This post follows a computational search for a better binder to a DUF3887 domain-containing protein from the bacterium *Flavobacterium kingsejongi*. The sequence shown may be one domain of it.

Target sequence: MLTINHLLEMKKLFILSFVLLSTLCYSQAEETGKAFITTLFGKKDMAKSITYLDATISSELTKENLGEIIQQIEGQLGKFKSIISVKKEGSVFYYYSDFEKAKIDIQLSFTEANKINGFYFVPHEEK

The starting design is a nanobody, a single antibody domain that usually binds through three loops, CDR1 to CDR3.

Starting design: QVQLVESGGGLVQAGDSLTLSCAASGRTSSILAMGWFRQHPGKEREFVASISLSSGSTYYADSVKGRFTISRDDVKNMVYLQMNSLKPEDTAVYYCAAPSFLASPELWPILGYWGQGTQVTVSS

The predicted pose of the binder on its target:
Amino acid sequence: MLTINHLLEMKKLFILSFVLLSTLCYSQAEETGKAFITTLFGKKDMAKSITYLDATISSELTKENLGEIIQQIEGQLGKFKSIISVKKEGSVFYYYSDFEKAKIDIQLSFTEANKINGFYFVPHEEK
Amino acid sequence: QVQLVESGGGLVQAGDSLTLSCAASGRTSSILAMGWFRQHPGKEREFVASISLSSGSTYYADSVKGRFTISRDDVKNMVYLQMNSLKPEDTAVYYCAAPSFLASPELWPILGYWGQGTQVTVSS
């Protein structure tokens, strides 16, 4: 039979494990988004870029479509330079990104398996 | 690559209705949304309405909610703006637009395909 002290210690260890797992999941999603943006805009590797996408959007964003979209984006915004900062709001990540002609947010959302199921360009909002 | 052509503009009186049409042609498979912007004399273009081509979801500027309706004809590859209860403040050049990639309508002025515009004039 477990004592009250043993139950409290097990509860503390369980809570600490949950917090650590949640932190690791958050970090993996943020890093997956950075890798996607860098692969798509930096390396322009469309085949690898598709592998980051969940099936819900990869059926509409094919390798050919992504290539054409990136060429159009570079024509209008100039070349991608860097990710300035990342902010999480709820379940969505905002990658404040520096292009030659503009600074905008790339909005990404993720499945529980760290696949991208939302990909949007939106204006940057300070705060 | 993508061409947008507006039609249906004209001179009407306050309170009248008018329907604008936008025909999309060329390589339209990558266009996931379409919408309408307008430009008042001496001002920048402002958002009016948009529609998702995949979900059918619609968005409207506050100034036109309840008076304007955006719709789509999937067979004809057309987008329409039904404008009811027109006011003199609706006088503008109306542009059909589509983003060149997945973007919120606020970014379409710098990241989109545009028609040449159709004049709508509402007299008092």
């Amino acid at each position: 039979m477990l004592t009250i002290n043993h139950l409290l210690e097990m509860k503390k260890l369980f809570i600490l494990s949950f917090v650590l797992l949640s932190t690791l999941c958050y970090s993996q999603a943020e890093e997956t988004g950075k890798a996607f943006i860098t692969t798509l805009f930096g390396k322009k590797d469309m085949a690898k870029s598709i592998t980051y996408l969940d099936a819900t959007i990869s059926s509409e964003l094919t390798k050919e479509n992504l290539g054409e979209i990136i060429q159009q984006i570079e024509g209008q915004l100039g070349k991608f330079k860097s990710i300035i900062s990342v902010k999480k709001e709820g379940s969505v990540f905002y990658y404040y990104s520096d292009f030659e002609k503009a600074k905008i947010d790339i909005q990404l959302s993720f499945t529980e398996a760290n696949k991208i199921n939302g990909f949007y360009f939106v204006p940057h909002e300070e705060k | 690559q993508v061409q947008l052509v507006e039609s249906g503009g004209g001179l009407v009186q306050a309170g009248d209705s008018l329907t604008l049409s936008c025909a999309a042609s060329g390589r339209t498979s990558s266009i996931l949304a379409m919408g309408w912007f307008r430009q008042h004399p001496g001002k920048e273009r402002e958002f009016v309405a948009s529609i998702s081509l995949s979900s059918g979801s619609t968005y409207y500027a506050d100034s036109v909610k309840g008076r304007f309706t955006i719709s789509r004809d999937d067979v004809k590859n057309m987008v329409y703006l039904q404008m009811n209860s027109l006011k003199p403040e609706d006088t503008a050049v109306y542009y059909c637009a589509a983003p060149s990639f997945l973007a919120s309508p606020e970014l379409w002025p710098i990241l989109g395909y545009w028609g040449q515009g159709t004049q709508v004039t509402v007299s008092s």

Residues are numbered sequentially along each chain. Structures and outcomes alike are computed: "better" and "worse" refer to predicted interfaces, not measured affinities.

In the starting model, CDR3 does most of the work. The binder's Phe101 packs against the target's Ile69, Ile73 and Phe121, while its Leu107 sits among the target's Ile104, Phe121, Val122 and Pro123. The backbones of binder residues Leu102 and Ser104 both hydrogen-bond to the backbone of the target's Phe121. From CDR1, the binder's Arg27 forms a salt bridge with the target's Glu68. Each trial below is compared with the baseline, the best design so far.

## Trial 1: S100R

Flag on S100R: a possible loss of affinity, by a plain margin in the predictions. The baseline's Ser100, early in CDR3, packs on the target's Gln72 and hydrogen-bonds to its Gln76. With arginine, the model settles on no reliable placement, so there are no new contacts to read. Arginine is far larger than serine and charged, which may not suit this spot. The baseline stays.

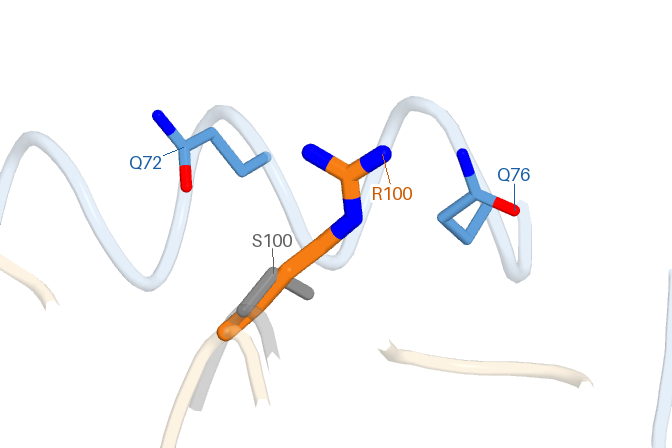
S100R near the target's Gln72 and Gln76, with the old side chain in gray, the new one in orange and the target's residues in blue. In every panel, a dashed line is a polar contact in that particular model; only those that persist from model to model count as bonds in the text.

## Trial 2: A103I

The A103I variant is predicted to lose affinity for the target, and by a large margin. Ala103, mid-CDR3, packs its small side chain on the target's Phe121. The isoleucine version gives no trustworthy pose. A likely reason is size: isoleucine is much bulkier than alanine. The baseline is unchanged.

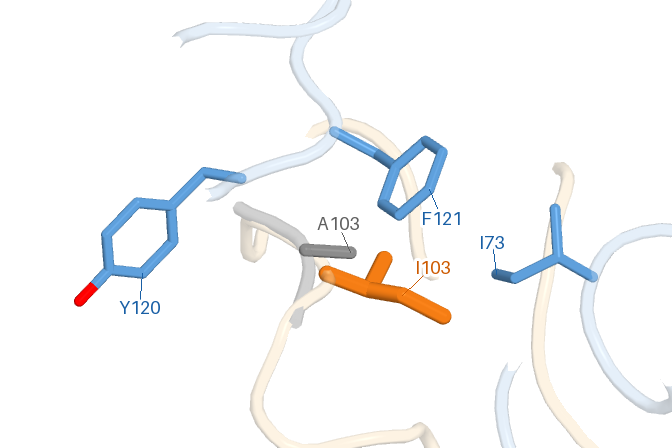
A103I near the target's Ile73, Tyr120 and Phe121.

## Trial 3: S104M

With S104M, the predicted association of binder and target seems to deteriorate badly. Ser104 meets the target through its backbone, which hydrogen-bonds to the backbone of Phe121. The methionine model is too uncertain to show whether that bond survives. The replacement trades a small polar side chain for a long, greasy one, which may be the trouble. The baseline stays.

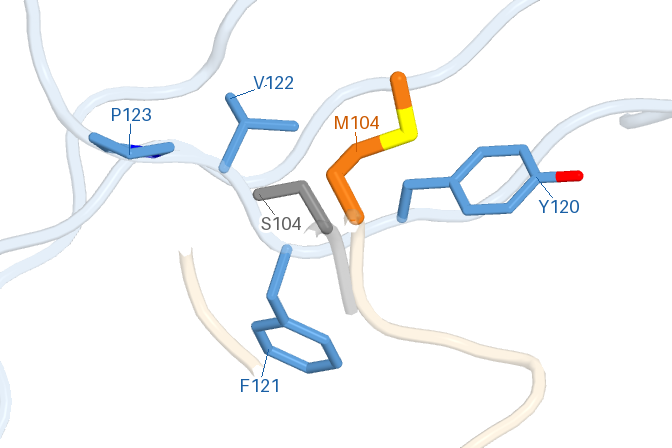
S104M near the target's Tyr120, Phe121, Val122 and Pro123.

## Trial 4: L102Y

Set against the baseline, the L102Y variant is predicted to bind better, by a plain margin. Leu102 packs on the target's Tyr120 and shares a backbone hydrogen bond with Phe121. Tyr102 keeps both and adds a hydrogen bond to the target's Glu60. Tyrosine pairs an aromatic ring with a polar hydroxyl, which plausibly suits a site offering both a ring and an acid. Nearby, the binder's Ile110 now packs on the target's Leu77, and its Leu111 on Ile73. L102Y joins the baseline.

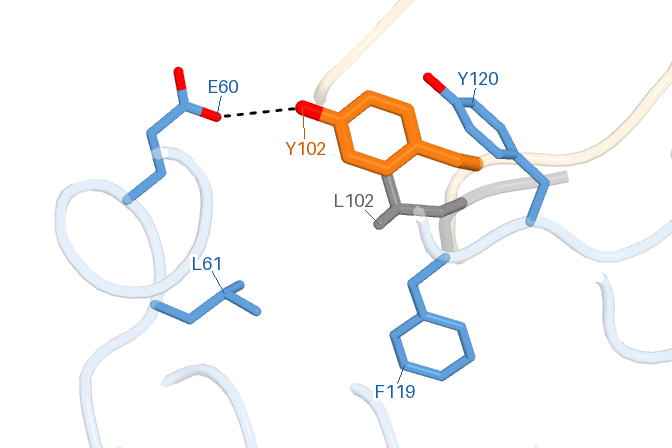
L102Y near the target's Glu60, Leu61, Phe119 and Tyr120.

## Trial 5: S104F

S104F behaves as a compromised binder in the predictions, plainly below the baseline. Phe104 keeps the backbone bond to the target's Phe121 and gains packing on Val122 and Pro123. Elsewhere, the binder's Ser54 picks up contact with Glu60, but Gly112 loses a backbone hydrogen bond to Gln76. The added packing evidently doesn't pay; a large nonpolar side chain may simply be a poor swap for serine here. The baseline stays.

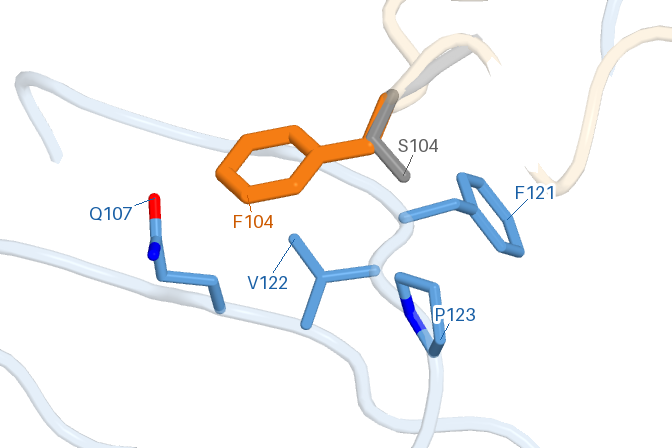
S104F near the target's Gln107, Phe121, Val122 and Pro123.

## Trial 6: L107F

Taken on its own, L107F appears to disfavor binding strongly, as modelled. Leu107 is one of CDR3's main greasy anchors, touching the target's Ile104, Phe121, Val122 and Pro123. With phenylalanine, no dependable pose emerges. The surface is still nonpolar, so the likelier problem is fit: a rigid ring doesn't fill space as leucine does. The baseline is unchanged.

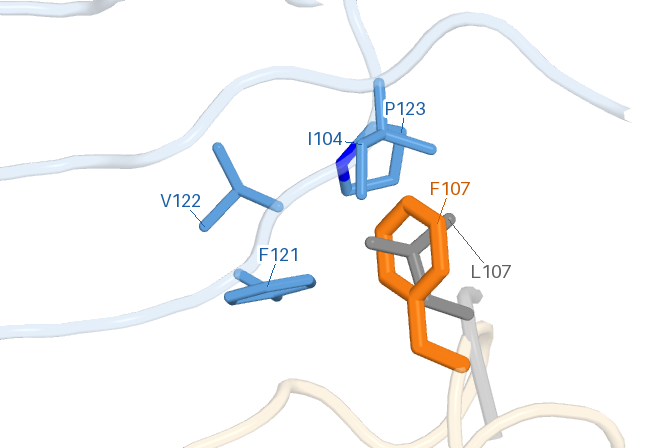
L107F near the target's Ile104, Phe121, Val122 and Pro123.

## Trial 7: I110F

Flag on I110F: a possible affinity loss, and a large one by prediction. Ile110, late in CDR3, packs on the target's Leu77. The phenylalanine variant has no reliable pose, so its contacts can't be compared. Again a greasy residue replaces a greasy one, which points tentatively to the ring's size and shape. The baseline stays.

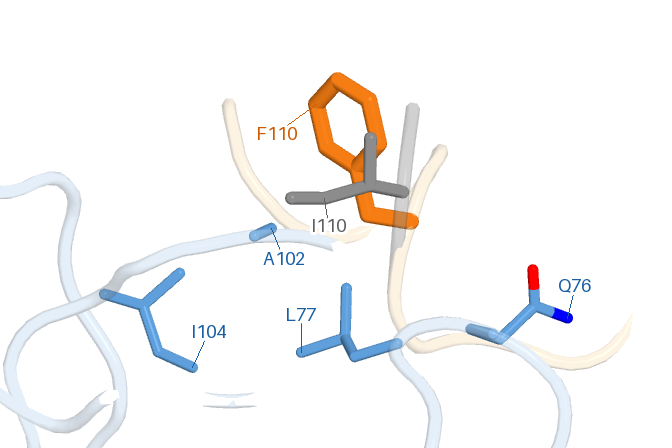
I110F near the target's Gln76, Leu77, Ala102 and Ile104.

## Trial 8: F101L

The F101L variant is predicted to lose much of its affinity for the target. In this baseline model, Phe101 packs on the target's Leu61, Ile69 and Phe119. With leucine, the placement becomes unreliable. Leucine is also nonpolar but smaller and lacks the aromatic ring, so it may fill this greasy patch less well. The baseline is unchanged.

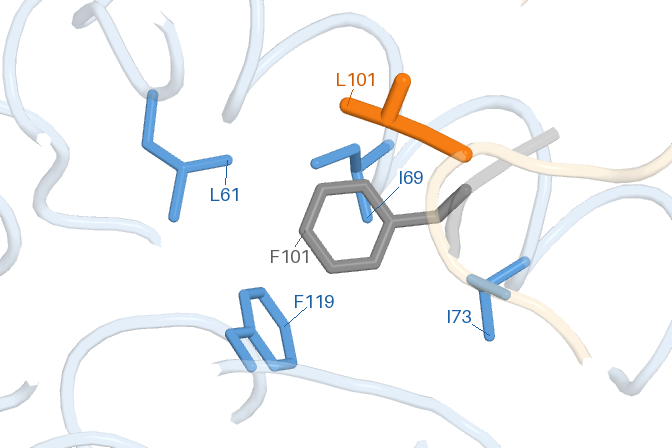
F101L near the target's Leu61, Ile69, Ile73 and Phe119.

## Trial 9: S52R

With S52R, the predicted association with the target seems to improve, by a plain margin. Ser52, in CDR2, has no steady contact with the target. Arg52 forms a salt bridge with the target's Glu60 and a hydrogen bond to Tyr120, while the binder's Ser54 now packs on Glu60 too. Positive charge facing an acid is a natural match. S52R is carried forward alongside L102Y.

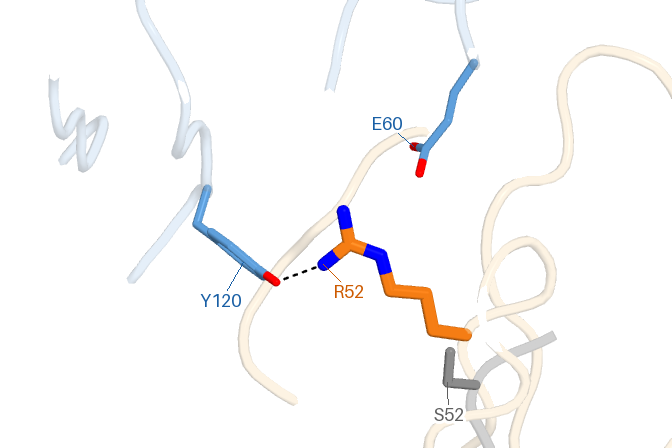
S52R near the target's Glu60 and Tyr120.

## Trial 10: Y113S

Set against the new baseline, the Y113S variant is predicted to be far inferior. Tyr113, near the end of CDR3, packs on the target's Gln72; Ser113 touches nothing steadily. Arg52 also loses its bonds to Glu60 and Tyr120, and Ala103 its packing on Phe121. New contacts from Arg27, Tyr102 and Ser104 don't make up for this. Serine is probably too small to replace tyrosine's broad surface. The baseline stays.

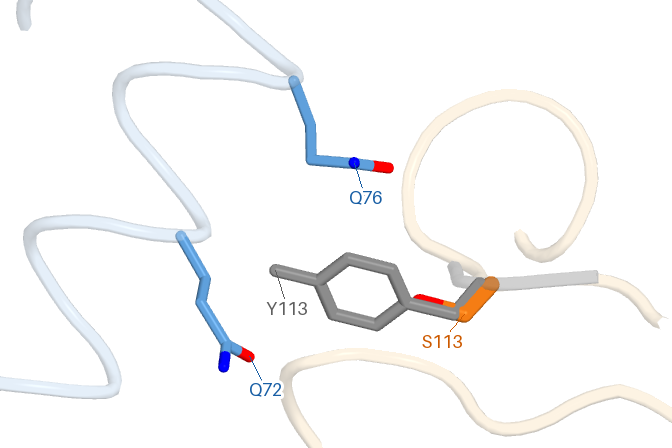
Y113S near the target's Gln72 and Gln76.

## Trial 11: S100T

S100T behaves as a plainly weaker binder than the baseline in the predictions. The contacts don't explain it: Thr100 keeps serine's hydrogen bond to the target's Gln76 and adds packing on Gln72 and Ile73. Threonine is only slightly larger than serine, so any penalty for size here would have to be a subtle one. The baseline is unchanged.

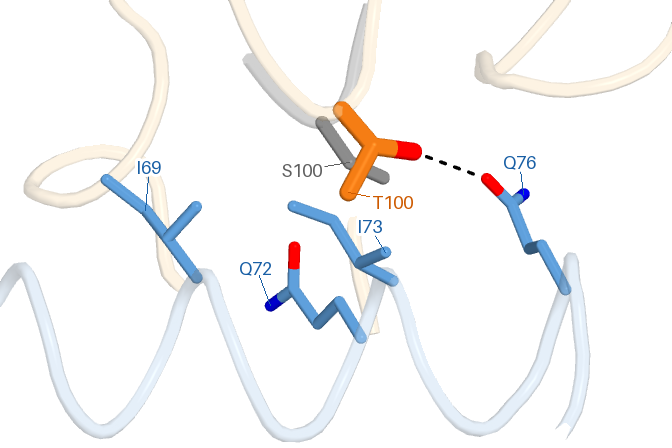
S100T near the target's Ile69, Gln72, Ile73 and Gln76.

## Trial 12: P99L

Taken on its own, P99L appears to favor binding, with a large predicted gain. Yet Pro99, at the start of CDR3, has no steady contact, and Leu99 only grazes the target's Gln72. The changes lie around it. Ala98 gains a backbone hydrogen bond to Gln72, and Ser30 and Ser100 now pack on Glu68. In exchange, Arg52 loses both its bonds and Ser100 its bond to Gln76. Proline is unusually rigid, so removing it may let the loop settle better. P99L joins the baseline.

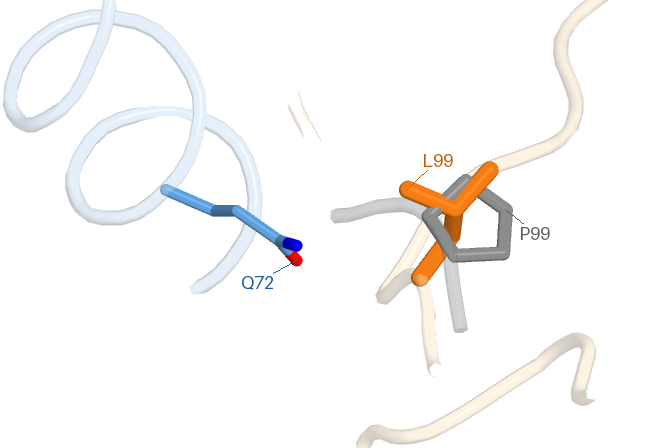
P99L near the target's Gln72.

## Trial 13: F101L

Flag on F101L, now retried on the new baseline: a possible affinity loss, plain in size. Leu101 touches the same target residues as Phe101 does: Ile69, Gln72, Ile73 and Phe121. Nearby, Ser100 loses a hydrogen bond to Gln72, and Tyr102 its packing on Glu60. As before, the smaller side chain without a ring may fill the patch less fully. The baseline stays.

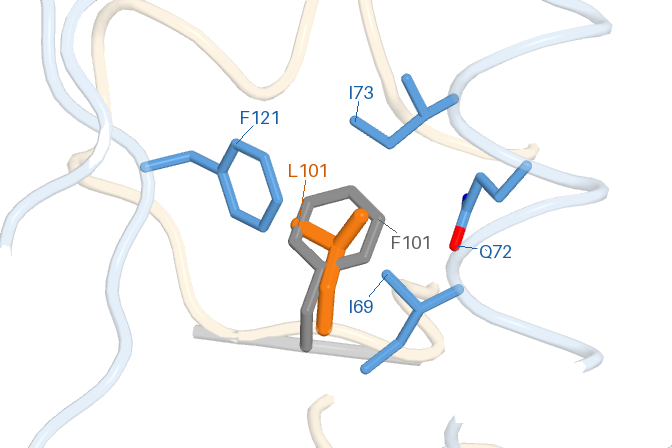
F101L near the target's Ile69, Gln72, Ile73 and Phe121.

## Trial 14: S104H

The S104H variant is predicted to keep the affinity of the baseline. His104 retains the backbone bond to the target's Phe121 and adds packing on Val122 and Pro123, the same contacts Phe104 makes in its own trial. Histidine is polar where phenylalanine is not, which may be why it is tolerated. With no gain, the baseline is unchanged.

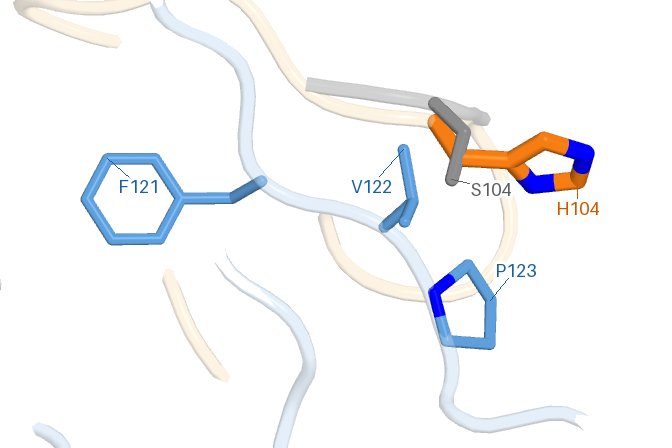
S104H near the target's Phe121, Val122 and Pro123.

## Trial 15: S30N

With S30N, the predicted association seems to hold, about level with the baseline. Ser30, in CDR1, packs on the target's Asn65 and Glu68. Asn30 keeps those contacts and adds packing on Glu64, plus hydrogen bonds to Glu64 and Asn65. The contacts alone would suggest a gain; perhaps these polar bonds merely replace ones with water. The baseline stays.

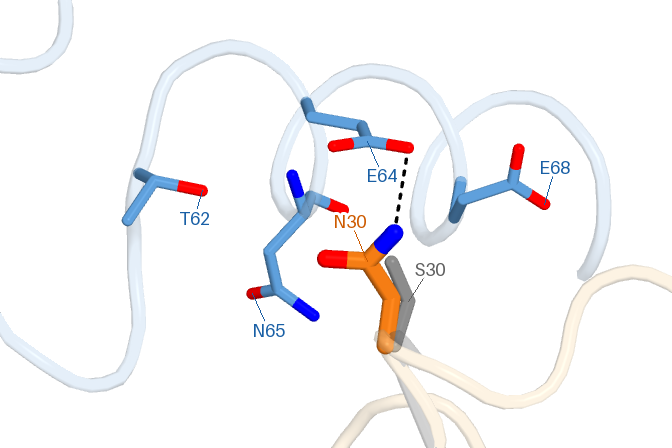
S30N near the target's Thr62, Glu64, Asn65 and Glu68.

## Trial 16: S104I

Set against the baseline, the S104I variant is predicted to be far inferior. Ile104 packs on the target's Pro123, but the backbone bond to Phe121 is gone. A new hydrogen bond from the binder's Ser29 to Glu64 doesn't compensate. Isoleucine is nonpolar and branched close to the backbone, which may disturb that pairing. The baseline stays.

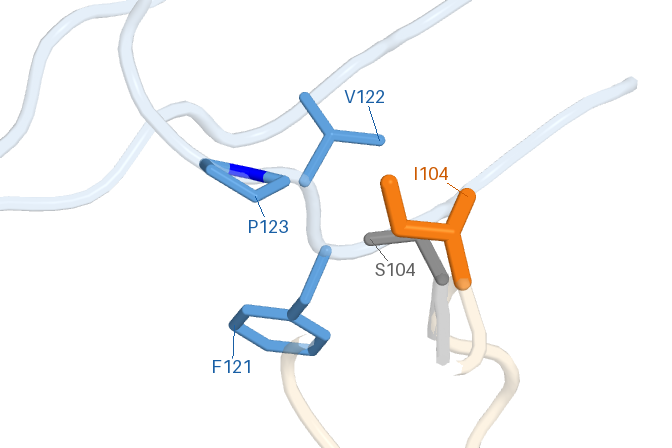
S104I near the target's Phe121, Val122 and Pro123.

## The final design

The best design carries S52R/L102Y/P99L and is predicted to be far better than the start.

Final design: QVQLVESGGGLVQAGDSLTLSCAASGRTSSILAMGWFRQHPGKEREFVASIRLSSGSTYYADSVKGRFTISRDDVKNMVYLQMNSLKPEDTAVYYCAALSFYASPELWPILGYWGQGTQVTVSS

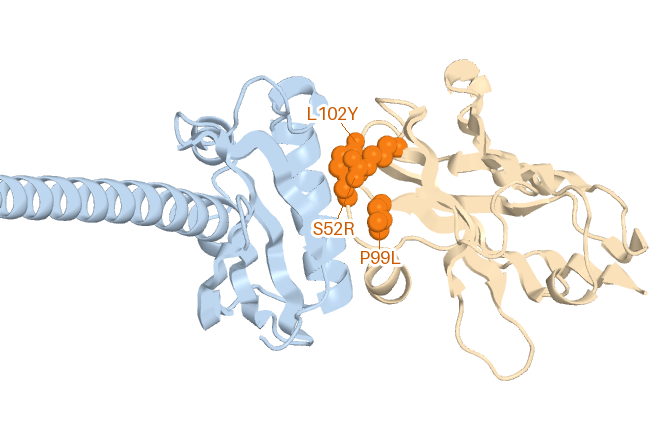
The whole final complex, with the target in pale blue, the binder in pale orange and the side chains that differ from the start as orange spheres.

## What this target wants from a binder

The predictions favor a CDR3 that lays greasy side chains on the target's nonpolar surface and pairs its backbone with Phe121. Position 101 favors phenylalanine over leucine on both baselines tried. Position 107 favors leucine over phenylalanine, position 110 isoleucine over phenylalanine, and position 103 small alanine over isoleucine.

Position 102 favors tyrosine, which can meet both Tyr120 and Glu60, and position 113 favors tyrosine over serine beside Gln72. Position 100 favors serine over arginine or threonine. At 104, serine and histidine come out level, while methionine, phenylalanine and isoleucine all fall behind: extra greasy contact there is no bargain.

Around the rim, the target's Glu60 and Glu68 invite positive or hydrogen-bonding partners. Arg27 meets Glu68 throughout, though it was never varied. Arg52 helps when introduced, but its bonds to Glu60 are absent from the final model, so its lasting value is unclear. At position 99, leucine is favored over proline, probably through the loop's shape rather than direct contact. The broader caution is that added contacts alone don't reliably predict a better design.